ParE is the toxin of the bacterial type II toxin-antitoxin system parDE. The site considered here was largely helical, with contributions from nearby loops and a strand, and it presented acidic, aromatic and basic side chains to an antibody Fv.

Target sequence: MSCWTVRLTDRAAQDVEDILDWTLEQFGPLQLESYTDVINDALEALNAGPQLIDVRWRPELGDDVATLHVARHGRKGRHQLVFRVDETACLIEILRVLHDSMDLQRHLDS

Starting Fv: VH: EVQLVQSGAEVKKPGSSVKVSCKASGYTFRRNAISWVRQAPGQGLEWMGVIGLSIGFINYAQKFQGRVTITADESTSTAYMELSSLRSEDTAVYYCARASREIPGARKYWGQGTLVTVSS VL: NFMLTQPHSVSESPGKTVTISCTRSSGDIELDSVQWYQQRPGSAPTTVIYENNKRPSGVPDRFSGSIDSSSNSASLTISGLKTEDEADYYCQSGDFLSDVKVFGGGTKLTVL

Folding the sequences together gives this model.
């Protein structure tokens, strides 16, 4: 059915590691476990492809760039997955995982 | 091993700004957040905000939103807290503090405190 | 945001037990861990309880913490009181989603 592959760039994987280290240090292991599940569930949702109703396309950030907020279906969270879609390859590449208060343009160019 | 050394005491006039520094050593500065907490004379602790370089995040308590700016300079391992439009009620000891994985959720390391006096 | 309310002061005799309460005004106290800090005059705070009921290395086991969901509160209990326990005590909690931390108003413990 779905052909989509979701892949994290090295930078996005580092973003996740940093977010989870922050969560552990600031809020403890119970929040770490809960937020790991929230982030993973958002990543797994993209296995169905980028046509989810809560995906927001971001042409100002680049060609075929979109975001998906991790706070979905009553779950709590403050981060967005920033990803690029390659429809020919059926690939969703996670470029960054950033806090929703950040200026996405500033943080994508690094 | 971990140390947070703050800048010295300051006396300021109402309406001015103060910038307190917090130099960190003994750990990787980028990986740990620096929080700022103040304490007015004879009063309790008051959380002001946090900067987390590794996650690109800055947040402030609502009370200080618009007056406080927290920054960091990785090259010198130094965090800064600037409070503007000072009033006499801003007279306080200002602390920087850092978490530790050994006691998650708590601030394990504290700077020595910086007394800021706002005289009218 | 929310507030954490503590009694302004408590006192008790050496060797006895004291309990300091910390009541959360909104949101469920179970969802965000509670920390307790001890502060002596002229010094920065030190942590005596983290994650509701855990003690950092070096903190005596006569310090204990608990939470009570029905009253939406946390408690610090100090048994076998010593004169060196005389200090100000602060509870602290937060809200993960808003990334804020809140301290209680503080409690002065006097050991008579």
């Amino acid at each position: 059915m779905s052909c989509w592959t979701v892949r994290l760039t090295d930078r996005a994987a580092q973003d996740v590691e940093d977010i989870l280290d922050w969560t552990l240090e600031q809020f403890g292991p119970l929040q770490l476990e809960s937020y790991t599940d929230v982030i993973n569930d958002a990543l797994e949702a993209l296995n169905a492809g980028p046509q989810l109703i809560d995906v927001r396309w971001r042409p100002e950030l680049g060609d075929d760039v979109a975001t998906l907020h991790v706070a979905r279906h009553g779950r709590k969270g403050r981060h967005q997955l920033v990803f690029r879609v390659d429809e020919t390859a059926c690939l969703i590449e996670i470029l960054r995982v950033l806090h929703d208060s950040m200026d996405l343009q500033r943080h994508l160019d690094s | 091993e971990v140390q947070l050394v703050q800048s010295g005491a300051e006396v300021k006039k109402p309406g001015s700004s103060v910038k307190v520094s917090c130099k960190a050593s003994g750990y990787t500065f980028r990986r740990n957040a620096i929080s700022w907490v103040r304490q007015a004379p004879g009063q309790g602790l008051e959380w002001m905000g946090v900067i987390g370089l590794s996650i690109g995040f800055i947040n402030y308590a609502q009370k200080f939103q618009g007056r406080v700016t927290i920054t960091a300079d990785e090259s010198t391992s130094t965090a800064y807290m600037e409070l503007s439009s000072l009033r006499s009620e801003d007279t306080a000891v200002y602390y920087c503090a850092r978490a530790s994985r050994e006691i998650p959720g708590a601030r394990k390391y504290w700077g020595q405190g910086t007394l800021v006096t706002v005289s009218s | 945001n929310f507030m954490l309310t503590q009694p302004h002061s408590v006192s008790e005799s050496p060797g006895k037990t004291v309990t300091i309460s910390c009541t959360r005004s909104s949101g469920d106290i179970e969802l965000d861990s509670v920390q307790w800090y001890q502060q002596r005059p002229g010094s920065a705070p030190t942590t005596v309880i983290y994650e509701n009921n855990k003690r950092p290395s070096g903190v005596p086991d006569r310090f204990s913490g608990s939470i009570d969901s029905s009253s939406n509160s946390a408690s610090l209990t100090i048994s076998g009181l010593k004169t060196e326990d005389e200090a100000d005590y602060y509870c602290q909690s937060g809200d993960f989603l808003s990334d804020v931390k809140v301290f209680g108003g503080g409690t002065k413990l006097t050991v008579l």

Numbering is sequential along each chain, and binder residues are labelled VH or VL. Every gain, loss and neutral result below, like every structure, was estimated by computation rather than measured.

In the starting model, VH lay against target Asp18, Trp22, Leu24, Glu25, Gln26 and His99. VL covered target Phe27, Pro29, Gln31 and Tyr35 and reached the loop from Lys76 to Arg78. Each mutant was built on the running best and compared with it.

## VH R30K

The replacement R30K in CDR-H1 left computed binding about where it was. VH Arg30 had no stable contact with the target, and the lysine could not be placed with confidence, so the model said little about this conservative exchange. The starting design remained the running best.

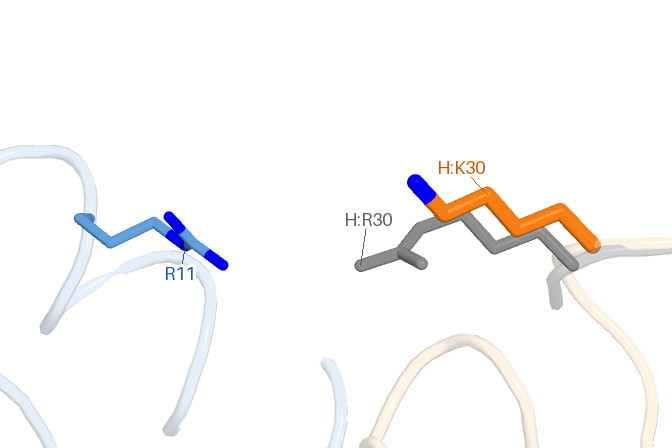
VH R30K is shown near target Arg11, with the old side chain in gray, the new one in orange and the target in blue. These views use one predicted model apiece and draw its polar contacts as dashes; the text follows the consensus of the predictions, so the two can differ.

## VH N32R

Predicted affinity rose with N32R, also in CDR-H1. VH Asn32 had formed a hydrogen bond to target Glu25, whereas the arginine made salt bridges with both Asp21 and Glu25. These acidic residues lie about a helical turn apart, and a long, positively charged side chain was probably well suited to spanning them. Elsewhere, VH Arg101 lost its packing against target Glu25, and VL Leu97 settled against target Arg78. This mutant became the running best.

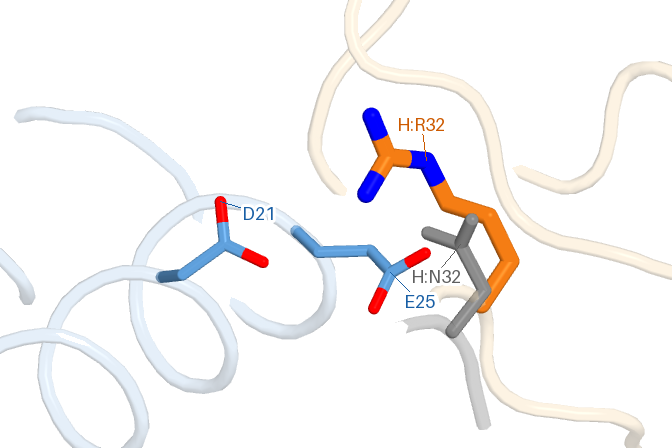
VH N32R is shown with target Asp21 and Glu25.

## VH A99S

The CDR-H3 mutant A99S ranked level with the running best. Like VH Ala99, the serine rested against target Glu25, and it added hydrogen bonds to Glu25 and Gln26. VH Arg101 also gained a salt bridge to target Glu25. The new polar contacts may only have repaid the cost of removing water from these groups, and the alanine was retained.

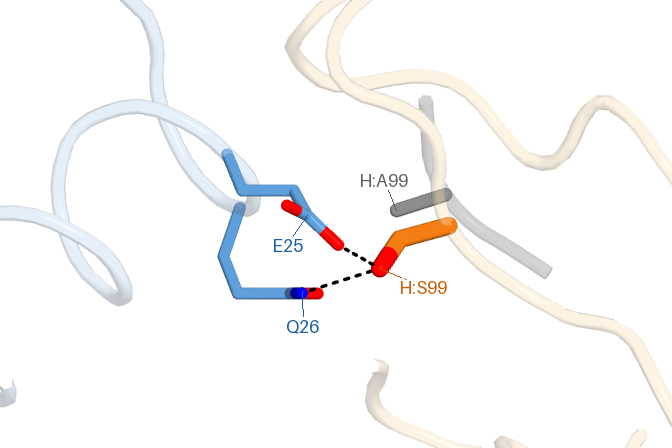
VH A99S is shown with target Glu25 and Gln26.

## VH G56D and VL D99E

When G56D in CDR-H2 was combined with D99E in CDR-L3, computed binding went up sharply. VH Gly56 had only grazed target Met102, while the aspartate formed a hydrogen bond to target His107. VL Asp99 had hydrogen-bonded to target Trp22 and lain against Trp22 and Phe27. The glutamate, longer by a methylene group, packed against target Arg78 and His99, forming a salt bridge with the former and a hydrogen bond with the latter.

The extra reach plausibly brought the VL carboxylate to a complementary charge, while the VH aspartate supplied a polar partner where there had been no side chain. Neighbouring contacts also shifted, with VH Ala33 gaining a backbone hydrogen bond to target Glu25 and VL Ser33 losing its bond to the backbone of target Phe27. Neither replacement was tested alone, so the credit belonged to the pair, and both were carried forward.

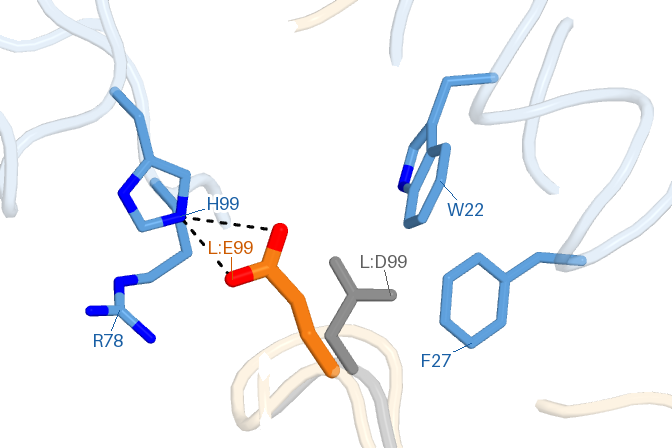
VL D99E is shown with target Trp22, Phe27, Arg78 and His99.

## VL F96G

With F96G in CDR-L3, predicted affinity fell steeply. The ring of VL Phe96 had nestled among target Phe27, Gln31, Tyr35 and Lys76, but glycine merely brushed Phe27 and Gln31. The adjacent VL Leu97 also lost its backbone hydrogen bond to target Arg78. Removing the ring probably left an aromatic patch uncovered and loosened the loop, and a new salt bridge between VL Asp95 and target Lys76 did not make up the difference. The phenylalanine was kept.

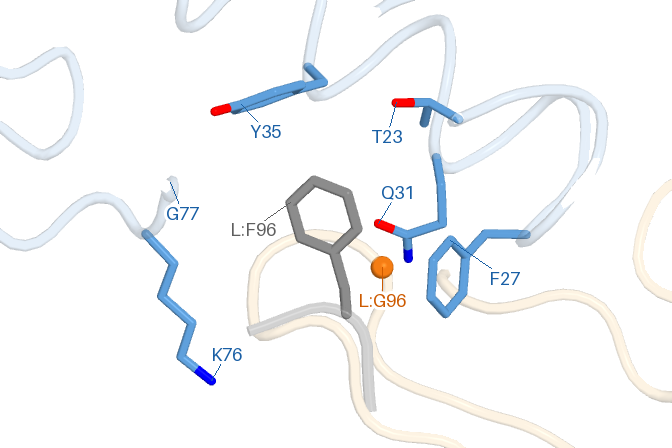
VL F96G is shown with target Thr23, Phe27, Gln31, Tyr35, Lys76 and Gly77.

## VL S33A

S33A in CDR-L1 made no appreciable difference in silico. Serine and alanine each made only glancing contact with target Phe27, which suggested that the hydroxyl contributed little in this background. VH Pro104 lost its contact with target Pro29 at no evident cost. The replacement was not adopted.

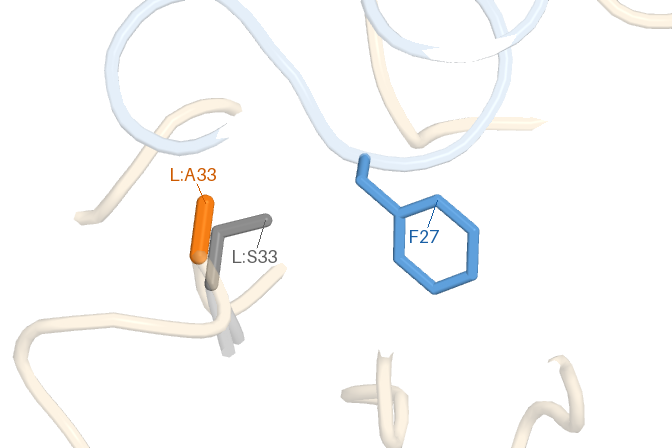
VL S33A is shown beside target Phe27.

## VL K101Q

The CDR-L3 mutant K101Q outperformed the running best in silico. VL Lys101 had hydrogen-bonded to the backbone of target Gln26 and leaned on Phe27; glutamine kept the bond but gave up the packing. VH Arg32 and VH Arg101 both gained packing against target Glu25, while VH Ala33 lost its backbone bond to that residue. The contacts did not clearly explain the improvement, although a neutral amide may be cheaper to bury than a charged amine. This mutant became the running best.

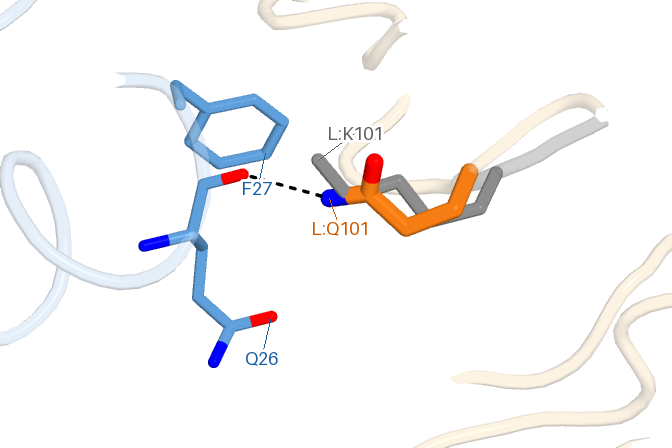
VL K101Q is shown with target Gln26 and Phe27.

## VH A106D

Computed binding held steady after A106D in CDR-H3. VH Ala106 had lightly touched target Glu25, and the aspartate found no lasting partner. VH Arg32 lost its salt bridges to target Asp21 and Glu25, whereas VH Arg101 gained one to Glu25. One arginine may therefore have partly covered for the other on the acidic face of the helix. The running best kept its alanine.

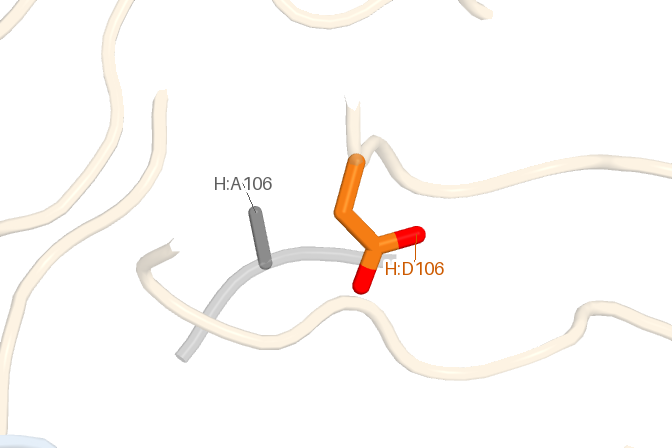
VH A106D is shown with the old binder laid onto the new pose and no target residue close enough to draw.

## VH R31K

R31K in CDR-H1 neither raised nor lowered predicted affinity appreciably. VH Arg31 had been at the edge of contact with target Asp21, and the lysine made no persistent contact. The exchange preserved the charge at an apparently peripheral position and was not carried forward.

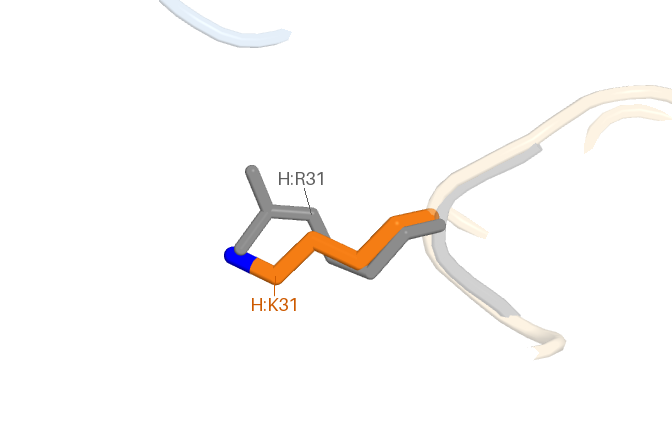
VH R31K is shown with no target residue near enough to be drawn.

## VH D56N and VH G105Y

The mutant carrying D56N in CDR-H2 and G105Y in CDR-H3 ranked lower than the running best. VH Asn56 still lay against target His107 but lacked the hydrogen bond made by the aspartate. VH Gly105 had formed a backbone-to-backbone hydrogen bond with target Glu25, which the tyrosine exchanged for packing against target Leu24, Gly28 and Pro29. VH Arg101 also lost a salt bridge to target Asp21, and VH Pro104 lost contact with target Leu24.

Either a poorer partner for the histidine or disturbance of CDR-H3 by a bulky ring could have been responsible, and this mutant could not separate the two. Neither replacement was kept.

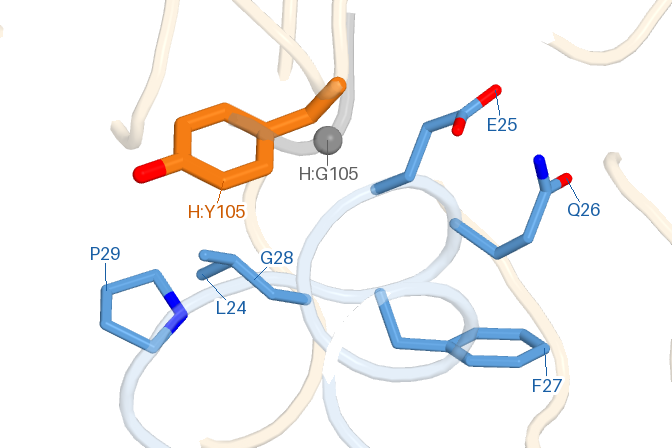
VH G105Y is shown with the target segment from Leu24 to Pro29.

## VH G105R

On its own, G105R performed about as well in silico as the running best. The arginine had no stable target contact, and the glycine's backbone bond to target Glu25 disappeared. Backbone hydrogen bonds gained from VH Ala33 to target Glu25 and from VL Ser33 to target Phe27 may have compensated. Glycine was retained but appeared dispensable, so the preceding decline more likely reflected the tyrosine in particular, VH D56N, or their combination.

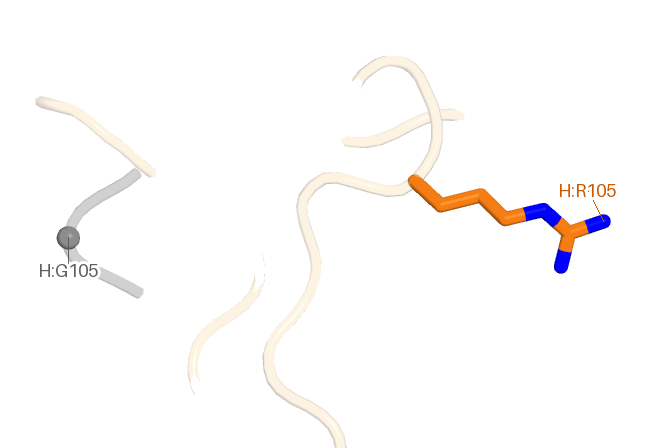
VH G105R is shown with the old binder superposed on the new pose and no target residue within drawing range.

## VH R101K and VL L97Q

Pairing R101K in CDR-H3 with L97Q in CDR-L3 left predicted affinity essentially unchanged. VH Lys101 preserved the arginine's salt bridge to target Asp21 and its packing against Glu25, and it also reached Leu24. VL Gln97 lay against target Lys76 as the leucine had, but a hydrogen bond to the backbone of target Gly77 replaced the leucine's backbone bond to Arg78. Each new residue seemed to do much the same job as its predecessor, and neither was adopted.

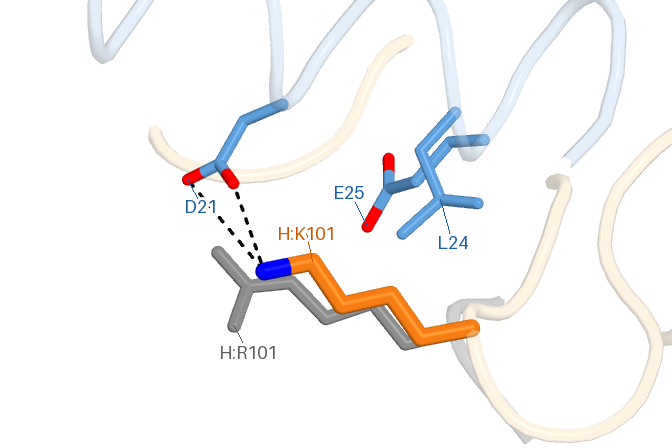
VH R101K is shown with target Asp21, Leu24 and Glu25.

## VH S35N and VH A106P

No clear change in rank followed from S35N in CDR-H1 together with A106P in CDR-H3. VH Asn35, like the serine, only skimmed target Gln26, and VH Pro106 lost the alanine's faint contact with target Glu25. VH Arg101 shifted from target Asp21 and Glu25 to Leu24, while backbone hydrogen bonds formed elsewhere, perhaps balancing the loss. The running best stayed as it was.

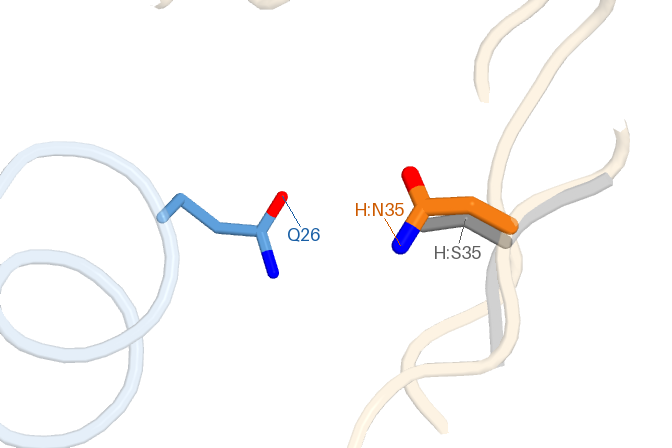
VH S35N is shown beside target Gln26.

## VH I55Y and VL E51V

Computed binding was much the same with I55Y in CDR-H2 and E51V in CDR-L2. VH Ile55 had packed against target Asp18 and Trp22; the tyrosine kept Trp22, traded Asp18 for Ile19 and His79, and hydrogen-bonded to His79. VL Val51 rested on target Pro29 just as the glutamate had, suggesting that this contact needed no charge. Both replacements seemed tolerated, although opposing effects could have cancelled, and neither was retained.

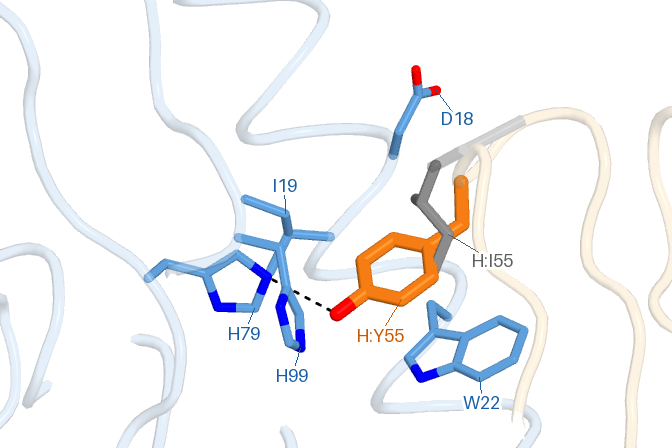
VH I55Y is shown with target Asp18, Ile19, Trp22, His79 and His99.

## VH R107Q

The CDR-H3 mutant R107Q ranked alongside the running best. Although VH Arg107 had hydrogen-bonded to target Gln26 in the starting model, by this stage it only grazed Glu25 and Gln26. The glutamine made no steady contact, so there was probably little to lose, and the arginine stayed.

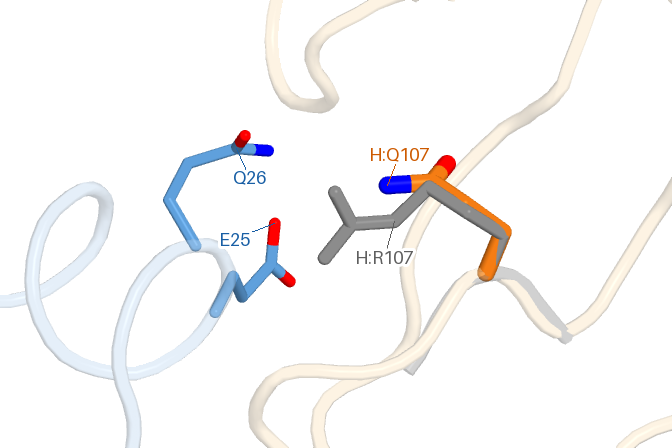
VH R107Q is shown with target Glu25 and Gln26.

## VH R107I and VL D32E

Predicted affinity scarcely moved when R107I in CDR-H3 was combined with D32E in CDR-L1. VH Ile107 lost the arginine's marginal contacts, as glutamine had. VL Glu32 kept the aspartate's hydrogen bond to target Gln31, so the longer side chain apparently offered nothing new. The pair was not carried forward.

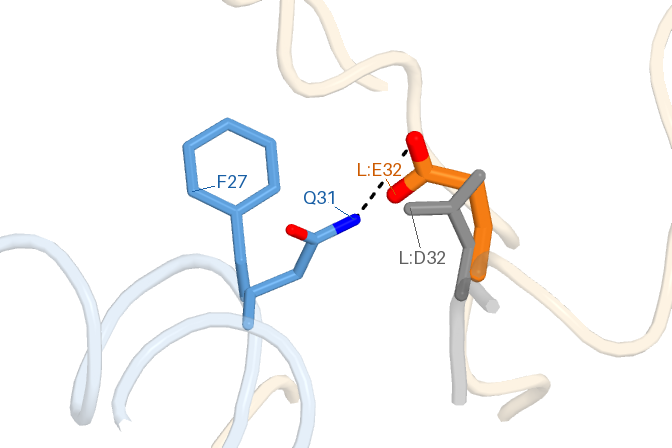
VL D32E is shown with target Phe27 and Gln31.

## The design and its interface

The best design overall had the following sequence: VH: EVQLVQSGAEVKKPGSSVKVSCKASGYTFRRRAISWVRQAPGQGLEWMGVIGLSIDFINYAQKFQGRVTITADESTSTAYMELSSLRSEDTAVYYCARASREIPGARKYWGQGTLVTVSS VL: NFMLTQPHSVSESPGKTVTISCTRSSGDIELDSVQWYQQRPGSAPTTVIYENNKRPSGVPDRFSGSIDSSSNSASLTISGLKTEDEADYYCQSGDFLSEVQVFGGGTKLTVL

It carried VH N32R, VH G56D, VL D99E and VL K101Q. It ranked far higher than the starting Fv, and its interface was predicted with confidence.

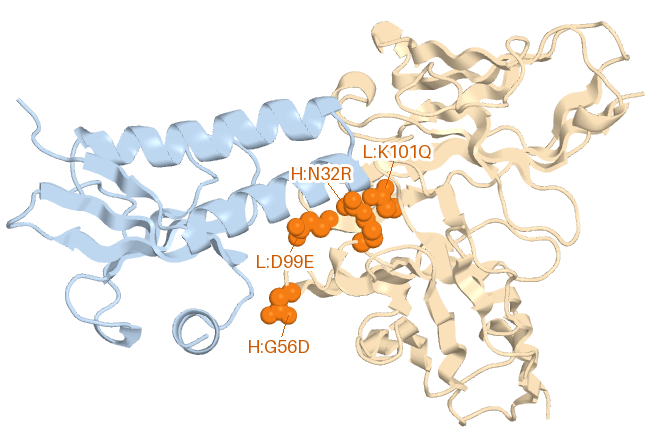
The final complex is shown with the target in pale blue, the binder in pale orange and the side chains that differ from the start as orange spheres.

The predictions favored a binder that covered the aromatic surface of ParE and matched the charges around it. The clearest requirement was bulk at VL position 96, where phenylalanine lay against target Phe27 and Tyr35, while VH Ile55 and VH Phe57 provided hydrophobic cover for target Trp22. Target Asp21 and Glu25 were best met by long, basic side chains, namely arginine at VH position 32 and arginine or lysine at VH position 101. The acidic VH Asp56 and VL Glu99 were favored as a pair, the first facing target His107 and the second target Arg78 and His99. At VL position 101, neutral glutamine was preferred to lysine beside the backbone of target Gln26.

Replacements at marginal positions, including VH 30, 31, 106 and 107, brought no predicted benefit, and additional hydrogen bonds did not reliably improve rank. The changes to avoid, on these predictions, were stripping the ring from VL Phe96 and neutralizing VH Asp56 together with placing tyrosine at VH position 105.